The surface the binder covers on the GAF domain-containing protein from Actinomadura is a patchwork. Small nonpolar side chains line its strands, acidic and basic groups stand around them, and loops leave stretches of backbone open to hydrogen bonding. The structures here are modelled, and the binding outcomes are predictions of interface quality with no laboratory evidence behind them.

Target sequence: MQRICERTIVAIDGGEPGDGRVPGLPAGPASDHLPTETRRRLASAAGKLSRALRSMAALSAADGAALMLANEANGLHAVGGSTAEGLELEYAQEFERAGPARESVAADQPVAVNDLADGAGPAYAQLARRAAPVRAVLSVPVRLDGTVIGALDFYRRTPGTWTDEQIALGEHLAGTAADLVVRLAAHPRAHDHGLP

Starting antibody Fv, the first working design: VH: EVQLVESGGGLVQPGGSLKLSCAASGFTIKHNNVHWVRQASGKGLEWVGRIKSKSSGSATAYAASMRGRLTISRDDSKNTAFLQMNSLKSDDTAMYYCVILLPSPEMQWGQGTLVTVSS VL: DIVMTQSPLSLSVTPGEPASISCRSSQSIPDYKFFYYLEWYLQKPGQSPQPLIYLISYLDSGVPDRFSGSGSGTDFTLKIIRVEAEDAGTYYCMQIYQGILTFGQGTRLEIK

Predicted structure:
């Protein structure tokens, strides 16, 4: 579990692998020590995750989707988003140590917030400012073999309710996200690498 | 406004049974876990068990002290959860609360329903 | 299984004096951290528990700012800067972890 989570913690961005940086890896000397093949594989996994999150958002009629994964040593961490706003939402929840993702993971249930900026209490006031322009958030637990390993978040810039159908779809897509995380952590064999 | 109302408590003889209800209003419990917590007079709060949402298979968990004597169920069409208690003992005398986690991240408590087990 | 232990179990405080209540998780091996949600409740005599602090340190609506919560890892603290008569009651910490609730034993606060 923890080794899978550690291997799949990857930030999503639209950046180029050729700039020498891999999203979600530490900047500077630590990332400079990674083999080129390892950096290339992490960038490919980040791209696959970003595309999958974009598809999940479209299916849910949300403005975007984003992912946090739990690490027993370090807690709940931002892994990626379908847009920059999604990644910022997850960084905000990580920094504040508060938000619907943490609630969803701890309680092992969906948490639907109609508006981070209104009526959500003081813990969400700072989160709402950091995550602007995100307003509505639906967090669902991501589980592997019955154990919560993170949260899948759907977000909108417009406040409003989350329907029962949207919540149920979110829960279904969390299973898809878990499967994807496992596959990305396993890394394809070298013959799946399309570069010359 | 969000509200939880427990009912079904009362006086029962040892060995008897009771079914408690937790009716929710102001929100739909379909996607929430529903917890039961009890408190004997002059004692602390004790988690009794919970039932997960239907999408999580309505999975139940129970405190070891209550195992085998309880059944927690839910009827989402009535926005209600239930605690069936069997083979009641005098030390089951307590106030019984239902508890649900809401966003903003407050656990919502009912006012409780009193169960008295006395011969 | 995780046990939440409160200390002290009883506390008698003069009005205007500070009070401090601790809550400790029984986790003896640090193999889980920050994957939980901790709350504090106040129960006044004859009443149901009322929320006081959520997410370790955030005051619930209507709670005076003389209350504060802090902590991390396995150790958490509720503080009252200047105790008032209305603060009398029993204080509980409660942990939420993987859909399970675990309560501390309670700390009875009496006002002299």
């Amino acid at each position: 579990m923890q080794r899978i989570c550690e291997r799949t913690i990857v930030a999503i961005d639209g950046g180029e692998p050729g700039d020498g940086r891999v999203p979600g890896l530490p900047a500077g000397p630590a990332s400079d020590h990674l083999p080129t093949e390892t950096r290339r594989r992490l960038a490919s996994a980040a791209g696959k995750l970003s595309r999958a999150l974009r598809s999940m958002a479209a299916l849910s009629a949300a403005d975007g989707a984003a992912l946090m994964l739990a690490n027993e040593a370090n807690g709940l961490h931002a892994v990626g988003g379908s847009t920059a706003e999604g990644l910022e939402l997850e960084y905000a929840q990580e920094f504040e140590r508060a938000g619907p993702a943490r609630e969803s993971v701890a309680a092992d249930q969906p948490v639907a917030v109609n508006d981070l900026a209104d009526g959500a209490g003081p813990a969400y006031a700072q989160l709402a400012r950091r995550a602007a322009p995100v307003r509505a958030v639906l967090s669902v637990p991501v589980r592997l073999d019955g154990t919560v390993i993170g949260a899948l978040d759907f977000y909108r810039r417009t406040p409003g309710t989350w329907t029962d159908e949207q919540i149920a779809l979110g829960e279904h897509l969390a299973g898809t996200a878990a499967d994807l995380v496992v596959r990305l952590a396993a890394h394809p064999r070298a013959h799946d690498h399309g570069l010359p | 406004e969000v509200q939880l109302v427990e009912s079904g408590g009362g006086l029962v003889q040892p060995g008897g049974s009771l079914k408690l209800s937790c009716a929710a209003s102001g929100f739909t419990i379909k996607h929430n876990n529903v917890h039961w917590v009890r408190q004997a007079s002059g004692k602390g709060l004790e988690w009794v068990g919970r039932i997960k949402s239907k999408s999580s298979g309505s999975a139940t968990a129970y405190a070891a002290s209550m195992r085998g004597r309880l059944t927690i169920s839910r009827d989402d069409s009535k926005n209600t959860a239930f605690l069936q208690m069997n083979s009641l003992k005098s030390d089951d005398t307590a106030m019984y609360y239902c508890v649900i986690l809401l966003p903003s991240p407050e656990m919502q408590w009912g006012q409780g329903t009193l169960v008295t087990v006395s011969s | 299984d995780i046990v939440m232990t409160q200390s002290p179990l009883s506390l008698s405080v003069t009005p205007g004096e500070p009070a401090s209540i601790s809550c400790r998780s029984s986790q003896s091996i640090p193999d889980y951290k920050f994957f939980y949600y901790l709350e504090w409740y106040l129960q006044k005599p004859g009443q149901s528990p009322q929320p006081l602090i959520y997410l370790i340190s955030y005051l619930d609506s209507g709670v005076p700012d003389r209350f504060s919560g802090s902590g991390s890892g396995t150790d958490f603290t509720l503080k009252i800067i200047r105790v008032e008569a209305e603060d009398a009651g029993t204080y509980y910490c409660m942990q939420i972890y993987q859909g399970i609730l675990t309560f501390g034993q309670g700390t009875r606060l009496e006002i002299k």

Residues are numbered sequentially along each chain shown. Binder residues carry the prefix H: or L:, and residues without a prefix belong to the target.

In the starting model, the heavy chain covers the charged side of the site. H:K30 forms a salt bridge with D164, H:K52 forms one with D108, and H:S55 and H:S56 hydrogen-bond to E171 and R143. The third heavy-chain loop, H:L101 to H:P105, runs along A107, A112, E103 and A120. The light chain covers the more nonpolar side: L:I96 rests on A106 and A107, L:F34 on G75 and R97, and L:Y58 on P122 and A123.

## H:S104D with L:F35I

H:S104 sits in the third heavy-chain loop, where its side chain hydrogen-bonds to the backbone of A120. L:F35, in the first light-chain loop, lies against A70 and V105. Following H:S104D and L:F35I, the binder–target complex shows improved predicted binding, and the mutant becomes the working design. The D104 side chain now hydrogen-bonds to the backbone of both A120 and G121, while its own backbone bonds to E103 and Y124. L:I35 has no lasting contact in this model, though L:Q98 newly reaches V148. Aspartate's stronger polarity probably suits this exposed backbone, but the two substitutions are not separated.

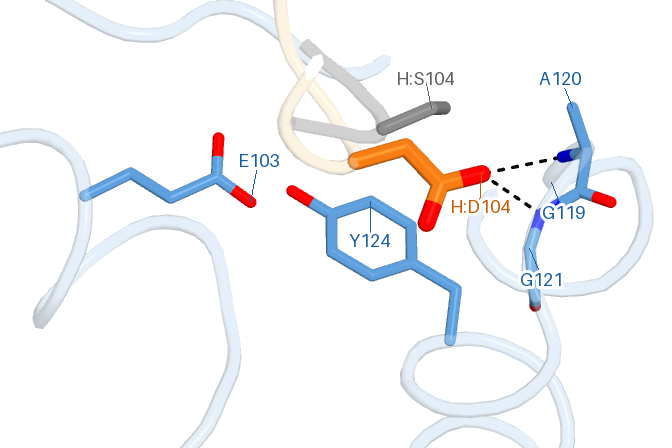
H:S104D in close-up, with the old side chain in gray, the new one in orange and target residues E103, G119, A120, G121 and Y124 in blue. Dashes in these pictures mark polar contacts in a single prediction; the discussion ignores those that don't recur across predictions.

## H:P105Y with L:D31Y

H:P105 rests against E103. L:D31, in the first light-chain loop, has no steady contact with the target. Predicted binding is what is examined for the H:P105Y, L:D31Y mutant, and the result is a gain over the working design, which it replaces. The H:Y105 side chain hydrogen-bonds to the backbone of G99 and lies against E103 and Y124, while its backbone bonds to E103. L:Y31 still touches nothing, and L:F34 gains N74. Tyrosine offers both an aromatic surface and a polar group, which proline lacks, so H:P105Y is the likelier source of the gain, though not a proven one.

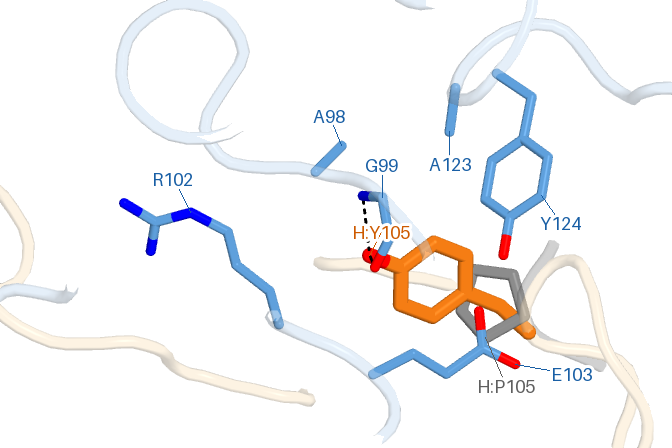
H:P105Y in close-up, with target residues A98, G99, R102, E103, A123 and Y124.

## H:N32S with H:S56G

H:N32, in the first heavy-chain loop, makes only slight contact with Q109. H:S56, in the second, hydrogen-bonds to E171. For the H:N32S, H:S56G mutant, predicted affinity is lower than that of the working design, which stays in place. H:S32 gains a hydrogen bond to Q109, but H:G56 keeps only a faint contact with R143. The binder also shifts: H:H31 and H:S55 pick up new bonds to E171 and R143, while H:D104 loses its bonds to E103 and G121. Glycine has no side chain to replace serine's hydrogen bond, which may be part of the cost.

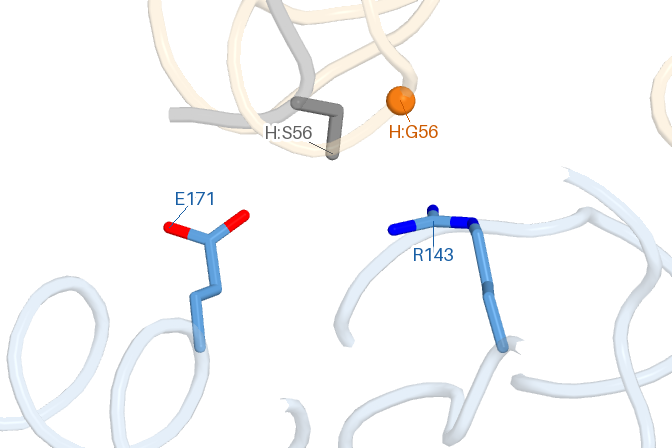
H:S56G in close-up, with target residues R143 and E171.

## H:Y105F with L:L55E and L:Y97W

H:Y105 now bonds to G99 and E103 and lies against E103 and Y124. L:L55, in the second light-chain loop, rests on A98, and L:Y97, in the third, makes slight contact with A106. With the working design as the baseline, H:Y105F, L:L55E and L:Y97W together are predicted to lower affinity for the target by a large margin, and none is kept. H:F105 retains only its contact with E103. L:E55 forms a salt bridge with R102, L:W97 stays marginal, and H:D104 again loses its bonds to E103 and G121. Phenylalanine lacks tyrosine's hydroxyl and so cannot replace the bond to G99, a plausible factor among three substitutions.

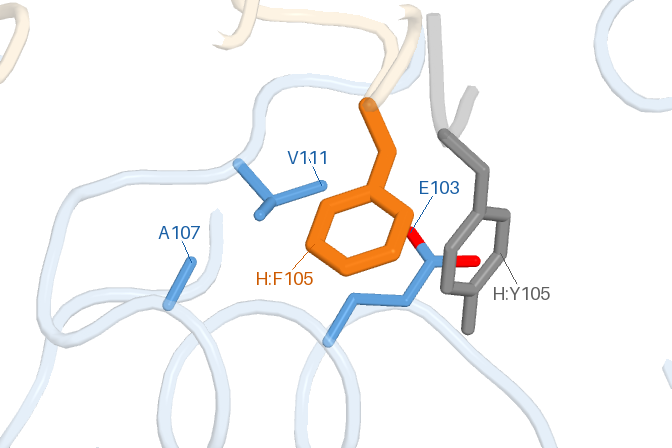
H:Y105F in close-up, with the old binder laid onto the new pose and target residues E103, A107 and V111.

## H:L101F with L:Y32D

H:L101 holds Q109 through a backbone hydrogen bond. L:Y32, in the first light-chain loop, has no steady contact. Following H:L101F and L:Y32D, this binder is expected to bind the target about as strongly as before, so the working design stands. H:F101 keeps the backbone bond and adds contact with E103, A107 and Q109, while L:D32 only brushes G75. Phenylalanine's larger nonpolar surface explains the extra contact, but the contacts do not show why it brings no predicted gain here.

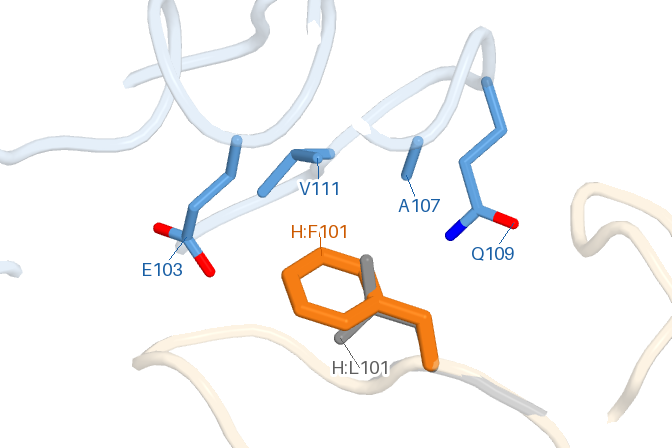
H:L101F in close-up, with target residues E103, A107, Q109 and V111.

## L:I35K with L:Y54F and L:I96R

L:I35 now lies against L76 and V105, and L:I96 against A106. L:Y54, a framework residue, makes slight contact with G121, P122 and A123. Following L:I35K, L:Y54F and L:I96R, the complex shows severely impaired predicted binding, and the working design is unchanged. The model does not place the three new side chains reliably, so their contacts cannot be read. Two positive charges next to nonpolar target residues are a likely problem, though the share of each substitution is unknown.

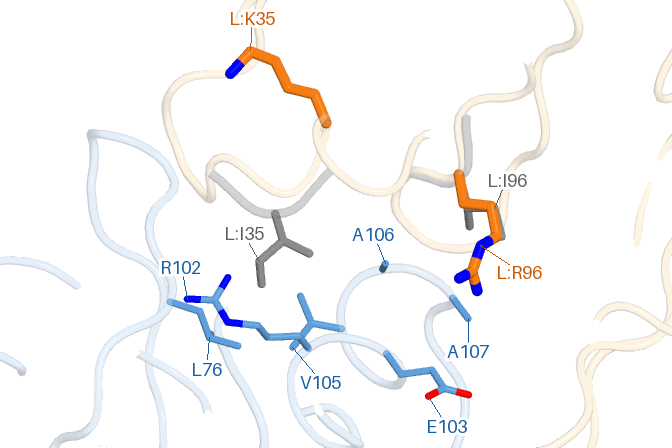
L:I35K and L:I96R in close-up, laid onto the earlier design's pose, with target residues L76, R102, E103, V105, A106 and A107.

## L:I96T with L:Q98E

L:I96 rests on A106, and L:Q98 pairs with the same residue, backbone to backbone. Predicted binding is again the question for the L:I96T, L:Q98E mutant, and the result is a loss relative to the working design, which is retained. L:E98 keeps the backbone pairing, while L:T96 has only faint contact with A106 and A107. Elsewhere L:Y32 gains E72 and L:F34 loses N74. Threonine is smaller and more polar than isoleucine, so it probably fills this nonpolar spot less well, but L:Q98E may also contribute.

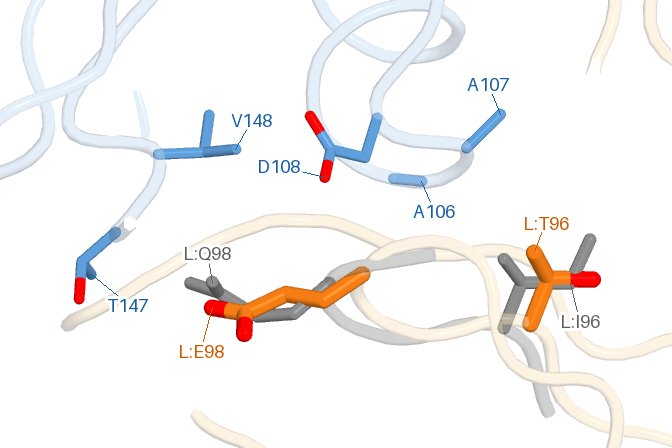
L:Q98E and L:I96T in close-up, with target residues A106, A107, D108, T147 and V148.

## H:K30R with H:L102F

H:K30, in the first heavy-chain loop, forms a salt bridge with D164. H:L102 makes slight contact with E103. For the H:K30R, H:L102F mutant, predicted affinity is much lower than that of the working design, and both substitutions are dropped. The binder shifts, neither new residue has a steady contact, and L:F34 loses N74. Arginine carries the same positive charge as lysine, so charge alone does not account for the result; the lost salt bridge may matter, but H:L102F is not ruled out.

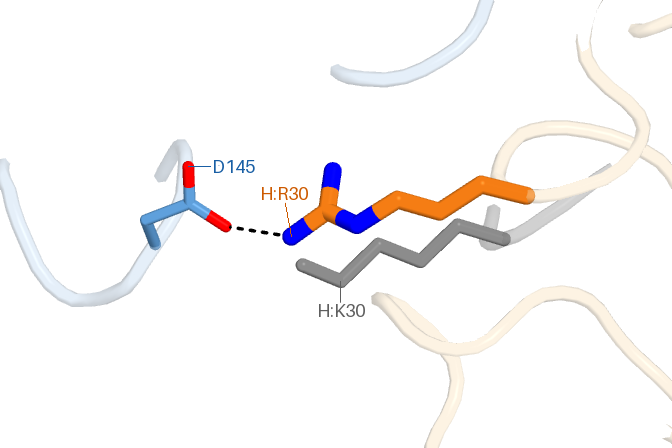
H:K30R in close-up, with the old binder laid onto the new pose and target residue D145.

## L:Y32W with L:F34L

L:Y32 has no steady contact, while its near neighbor L:F34 lies against N74. With the working design as the baseline, L:Y32W and L:F34L are predicted to keep affinity at about the same level, and the working design carries on. L:W32 reaches A70, V148 and I149, and L:L34 keeps only a trace of contact with N74. Tryptophan's large aromatic surface may make up for what the smaller leucine gives away.

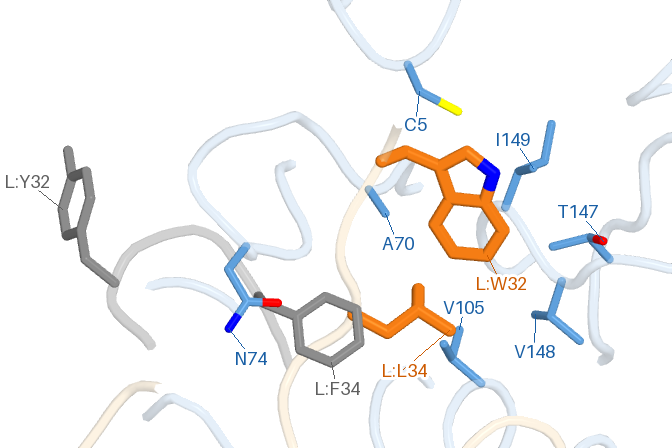
L:Y32W and L:F34L in close-up, with the old binder laid onto the new pose and target residues C5, A70, N74, V105, T147, V148 and I149.

## H:Y105F with L:I29L

H:Y105 still makes its bonds to G99 and E103. L:I29, in the first light-chain loop, does not touch the target. Following H:Y105F and L:I29L, this binder is expected to bind the target far more weakly, and the working design stays. The modelled pose is a different one: H:F105 sits among A52, S55, M56, L59 and T176, and its backbone bonds to R51. L:L29 still touches nothing. The loss of tyrosine's polar group is again a reasonable suspect, since isoleucine to leucine is a mild change, but the pair is not separated.

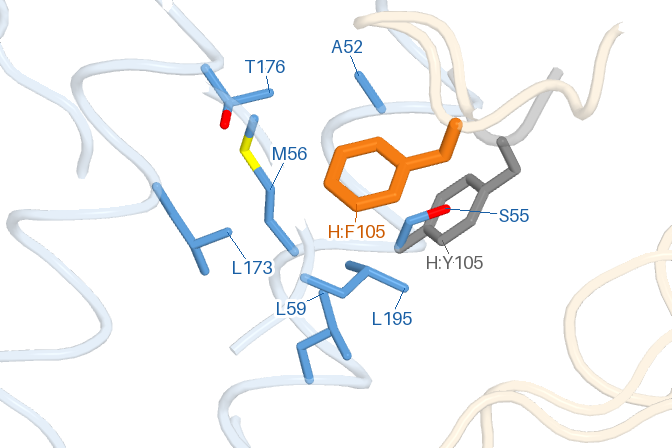
H:Y105F in close-up, with the old binder laid onto the new pose and target residues A52, S55, M56, L59, L173, T176 and L195.

## H:L101F with H:E106K and L:I96L

H:L101 has its backbone bond to Q109, H:E106 has no steady contact, and L:I96 rests on A106. Following H:L101F, H:E106K and L:I96L, the complex shows improved predicted binding, and the mutant becomes the working design. H:F101 keeps the bond to Q109 and adds E103 and A107. L:L96 now covers both A106 and A107, H:K106 touches nothing, and H:D104 loses its backbone bond to Y124. The added nonpolar contact with the alanines probably helps, but the gain belongs to the set of three.

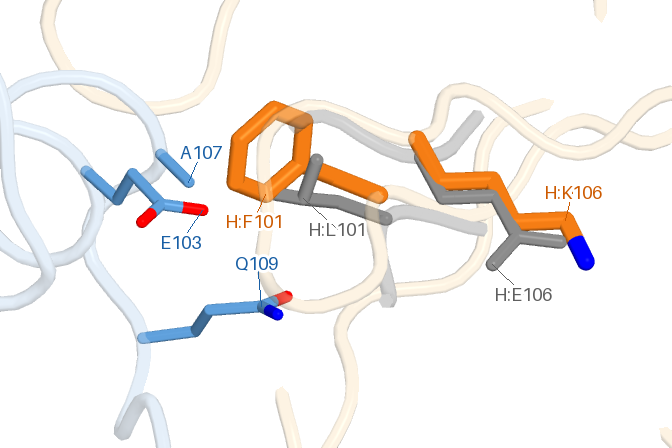
H:L101F and H:E106K in close-up, with target residues E103, A107 and Q109.

## H:S55P with H:Y105R

H:S55, in the second heavy-chain loop, hydrogen-bonds to E171. H:Y105 bonds to G99 and E103 and lies against A98, E103 and Y124. Predicted binding is compared once more for the H:S55P, H:Y105R mutant, and the result is near parity with the working design, which is kept. H:P55 has only slight contact with E171, and H:R105 moves to A120. H:S56 loses R143 and L:I35 loses V105, while L:Y32 gains T147 and I149 and L:Y36 gains G75. Those light-chain gains may offset the losses, but the contacts do not settle it.

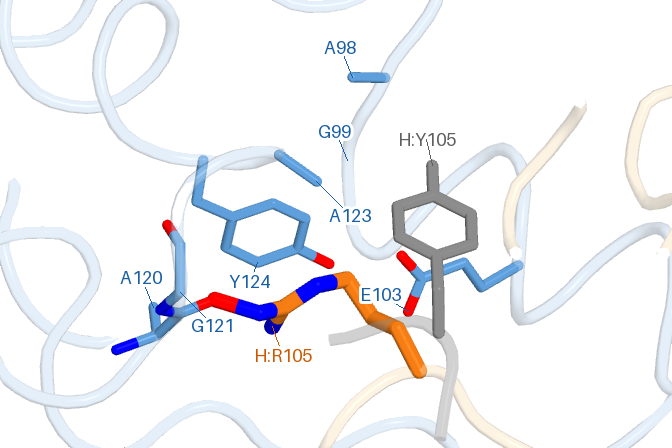
H:Y105R in close-up, with target residues A98, G99, E103, A120, G121, A123 and Y124.

## L:Y31R with L:Y37D

L:Y31 now lies against Q2, and L:Y37 makes slight contact with A106. For the L:Y31R, L:Y37D mutant, predicted affinity is similar to that of the working design, which remains. L:R31 has no steady contact, and L:D37 makes the same slight contact as before. Both old residues touch little, which may be why such large changes in charge cost so little.

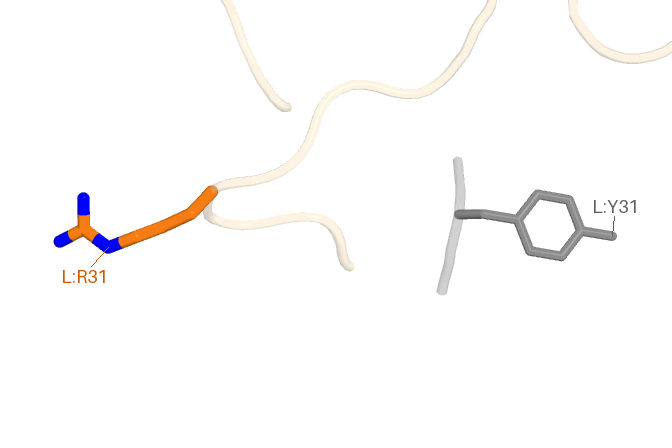
L:Y31R in close-up, with the old binder laid onto the new pose and no target residue close enough to be drawn.

## L:Y36F with L:L55F and L:L96T

L:L96 rests on A106 and A107. L:Y36 makes slight contact with A106, and L:L55 with R97, A98 and A123. With the working design as the baseline, L:Y36F, L:L55F and L:L96T are predicted to lower affinity for the target, and none is adopted. L:T96 keeps only A106, L:F55 lies against R97, and L:F36 is still marginal. H:D104 regains its backbone bond to Y124 but comes near the like charge of E103, and H:Y105 loses Y124. Threonine's smaller, more polar side chain is a likely contributor, though not an isolated one.

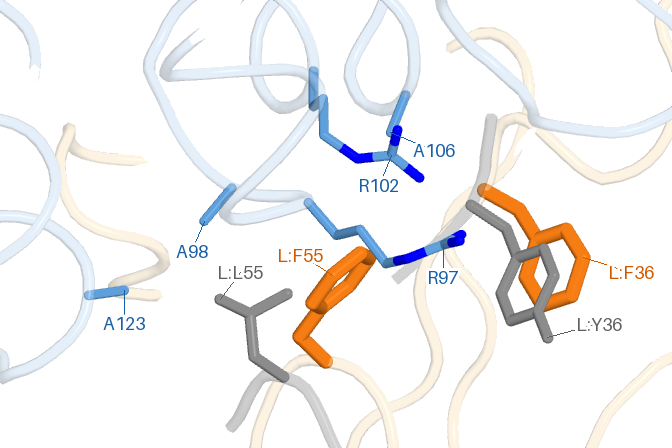
L:L55F and L:Y36F in close-up, with target residues R97, A98, R102, A106 and A123.

## The design that stands

The best design overall is the one formed by H:L101F, H:E106K and L:I96L on top of H:S104D, H:P105Y, L:F35I and L:D31Y. It is predicted to bind far better than the starting Fv.

Final design: VH: EVQLVESGGGLVQPGGSLKLSCAASGFTIKHNNVHWVRQASGKGLEWVGRIKSKSSGSATAYAASMRGRLTISRDDSKNTAFLQMNSLKSDDTAMYYCVIFLPDYKMQWGQGTLVTVSS VL: DIVMTQSPLSLSVTPGEPASISCRSSQSIPYYKFIYYLEWYLQKPGQSPQPLIYLISYLDSGVPDRFSGSGSGTDFTLKIIRVEAEDAGTYYCMQLYQGILTFGQGTRLEIK

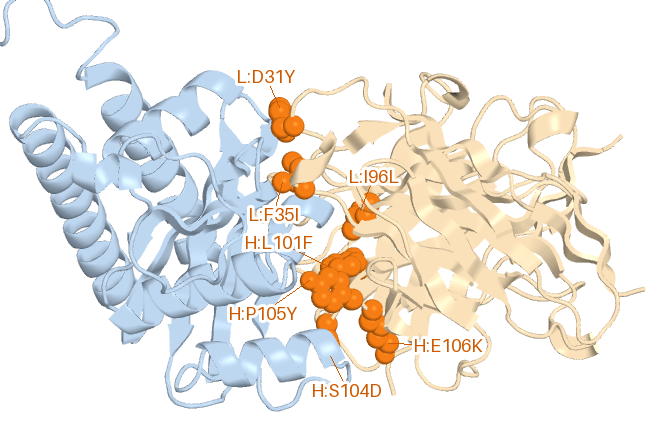
The whole final complex, with the target in pale blue, the binder in pale orange and the side chains that differ from the start as orange spheres.

## What this target wants from a binder

The predictions favor a third heavy-chain loop that is polar where it meets exposed backbone. Aspartate at H:104 suits A120 and its neighbors. At H:105, tyrosine serves well, and phenylalanine falls far behind in both of its trials, each time with other substitutions. Arginine there comes out level alongside H:S55P, so a polar side chain seems to matter more than tyrosine itself. Phenylalanine at H:101 is acceptable, and its one gain is shared.

The light chain should present nonpolar side chains to the strands. L:96 favors leucine or isoleucine over threonine, and arginine appears only in a mutant that does very poorly. L:35 favors isoleucine, with lysine a doubtful choice for the same reason. L:L55 is best left alone, since glutamate and phenylalanine both appear in weaker mutants.

On the charged side, it is prudent to keep H:K30 facing D164 and H:S56 near R143 and E171. H:K52 faces D108 throughout but is never varied. L:31 and L:32 tolerate a range of side chains and offer room for other needs. Above all, the predictions advise against placing positive charge on the nonpolar strands or removing the polar group at H:105. Most of these lessons come from combined substitutions, so single changes would be the clearest next test.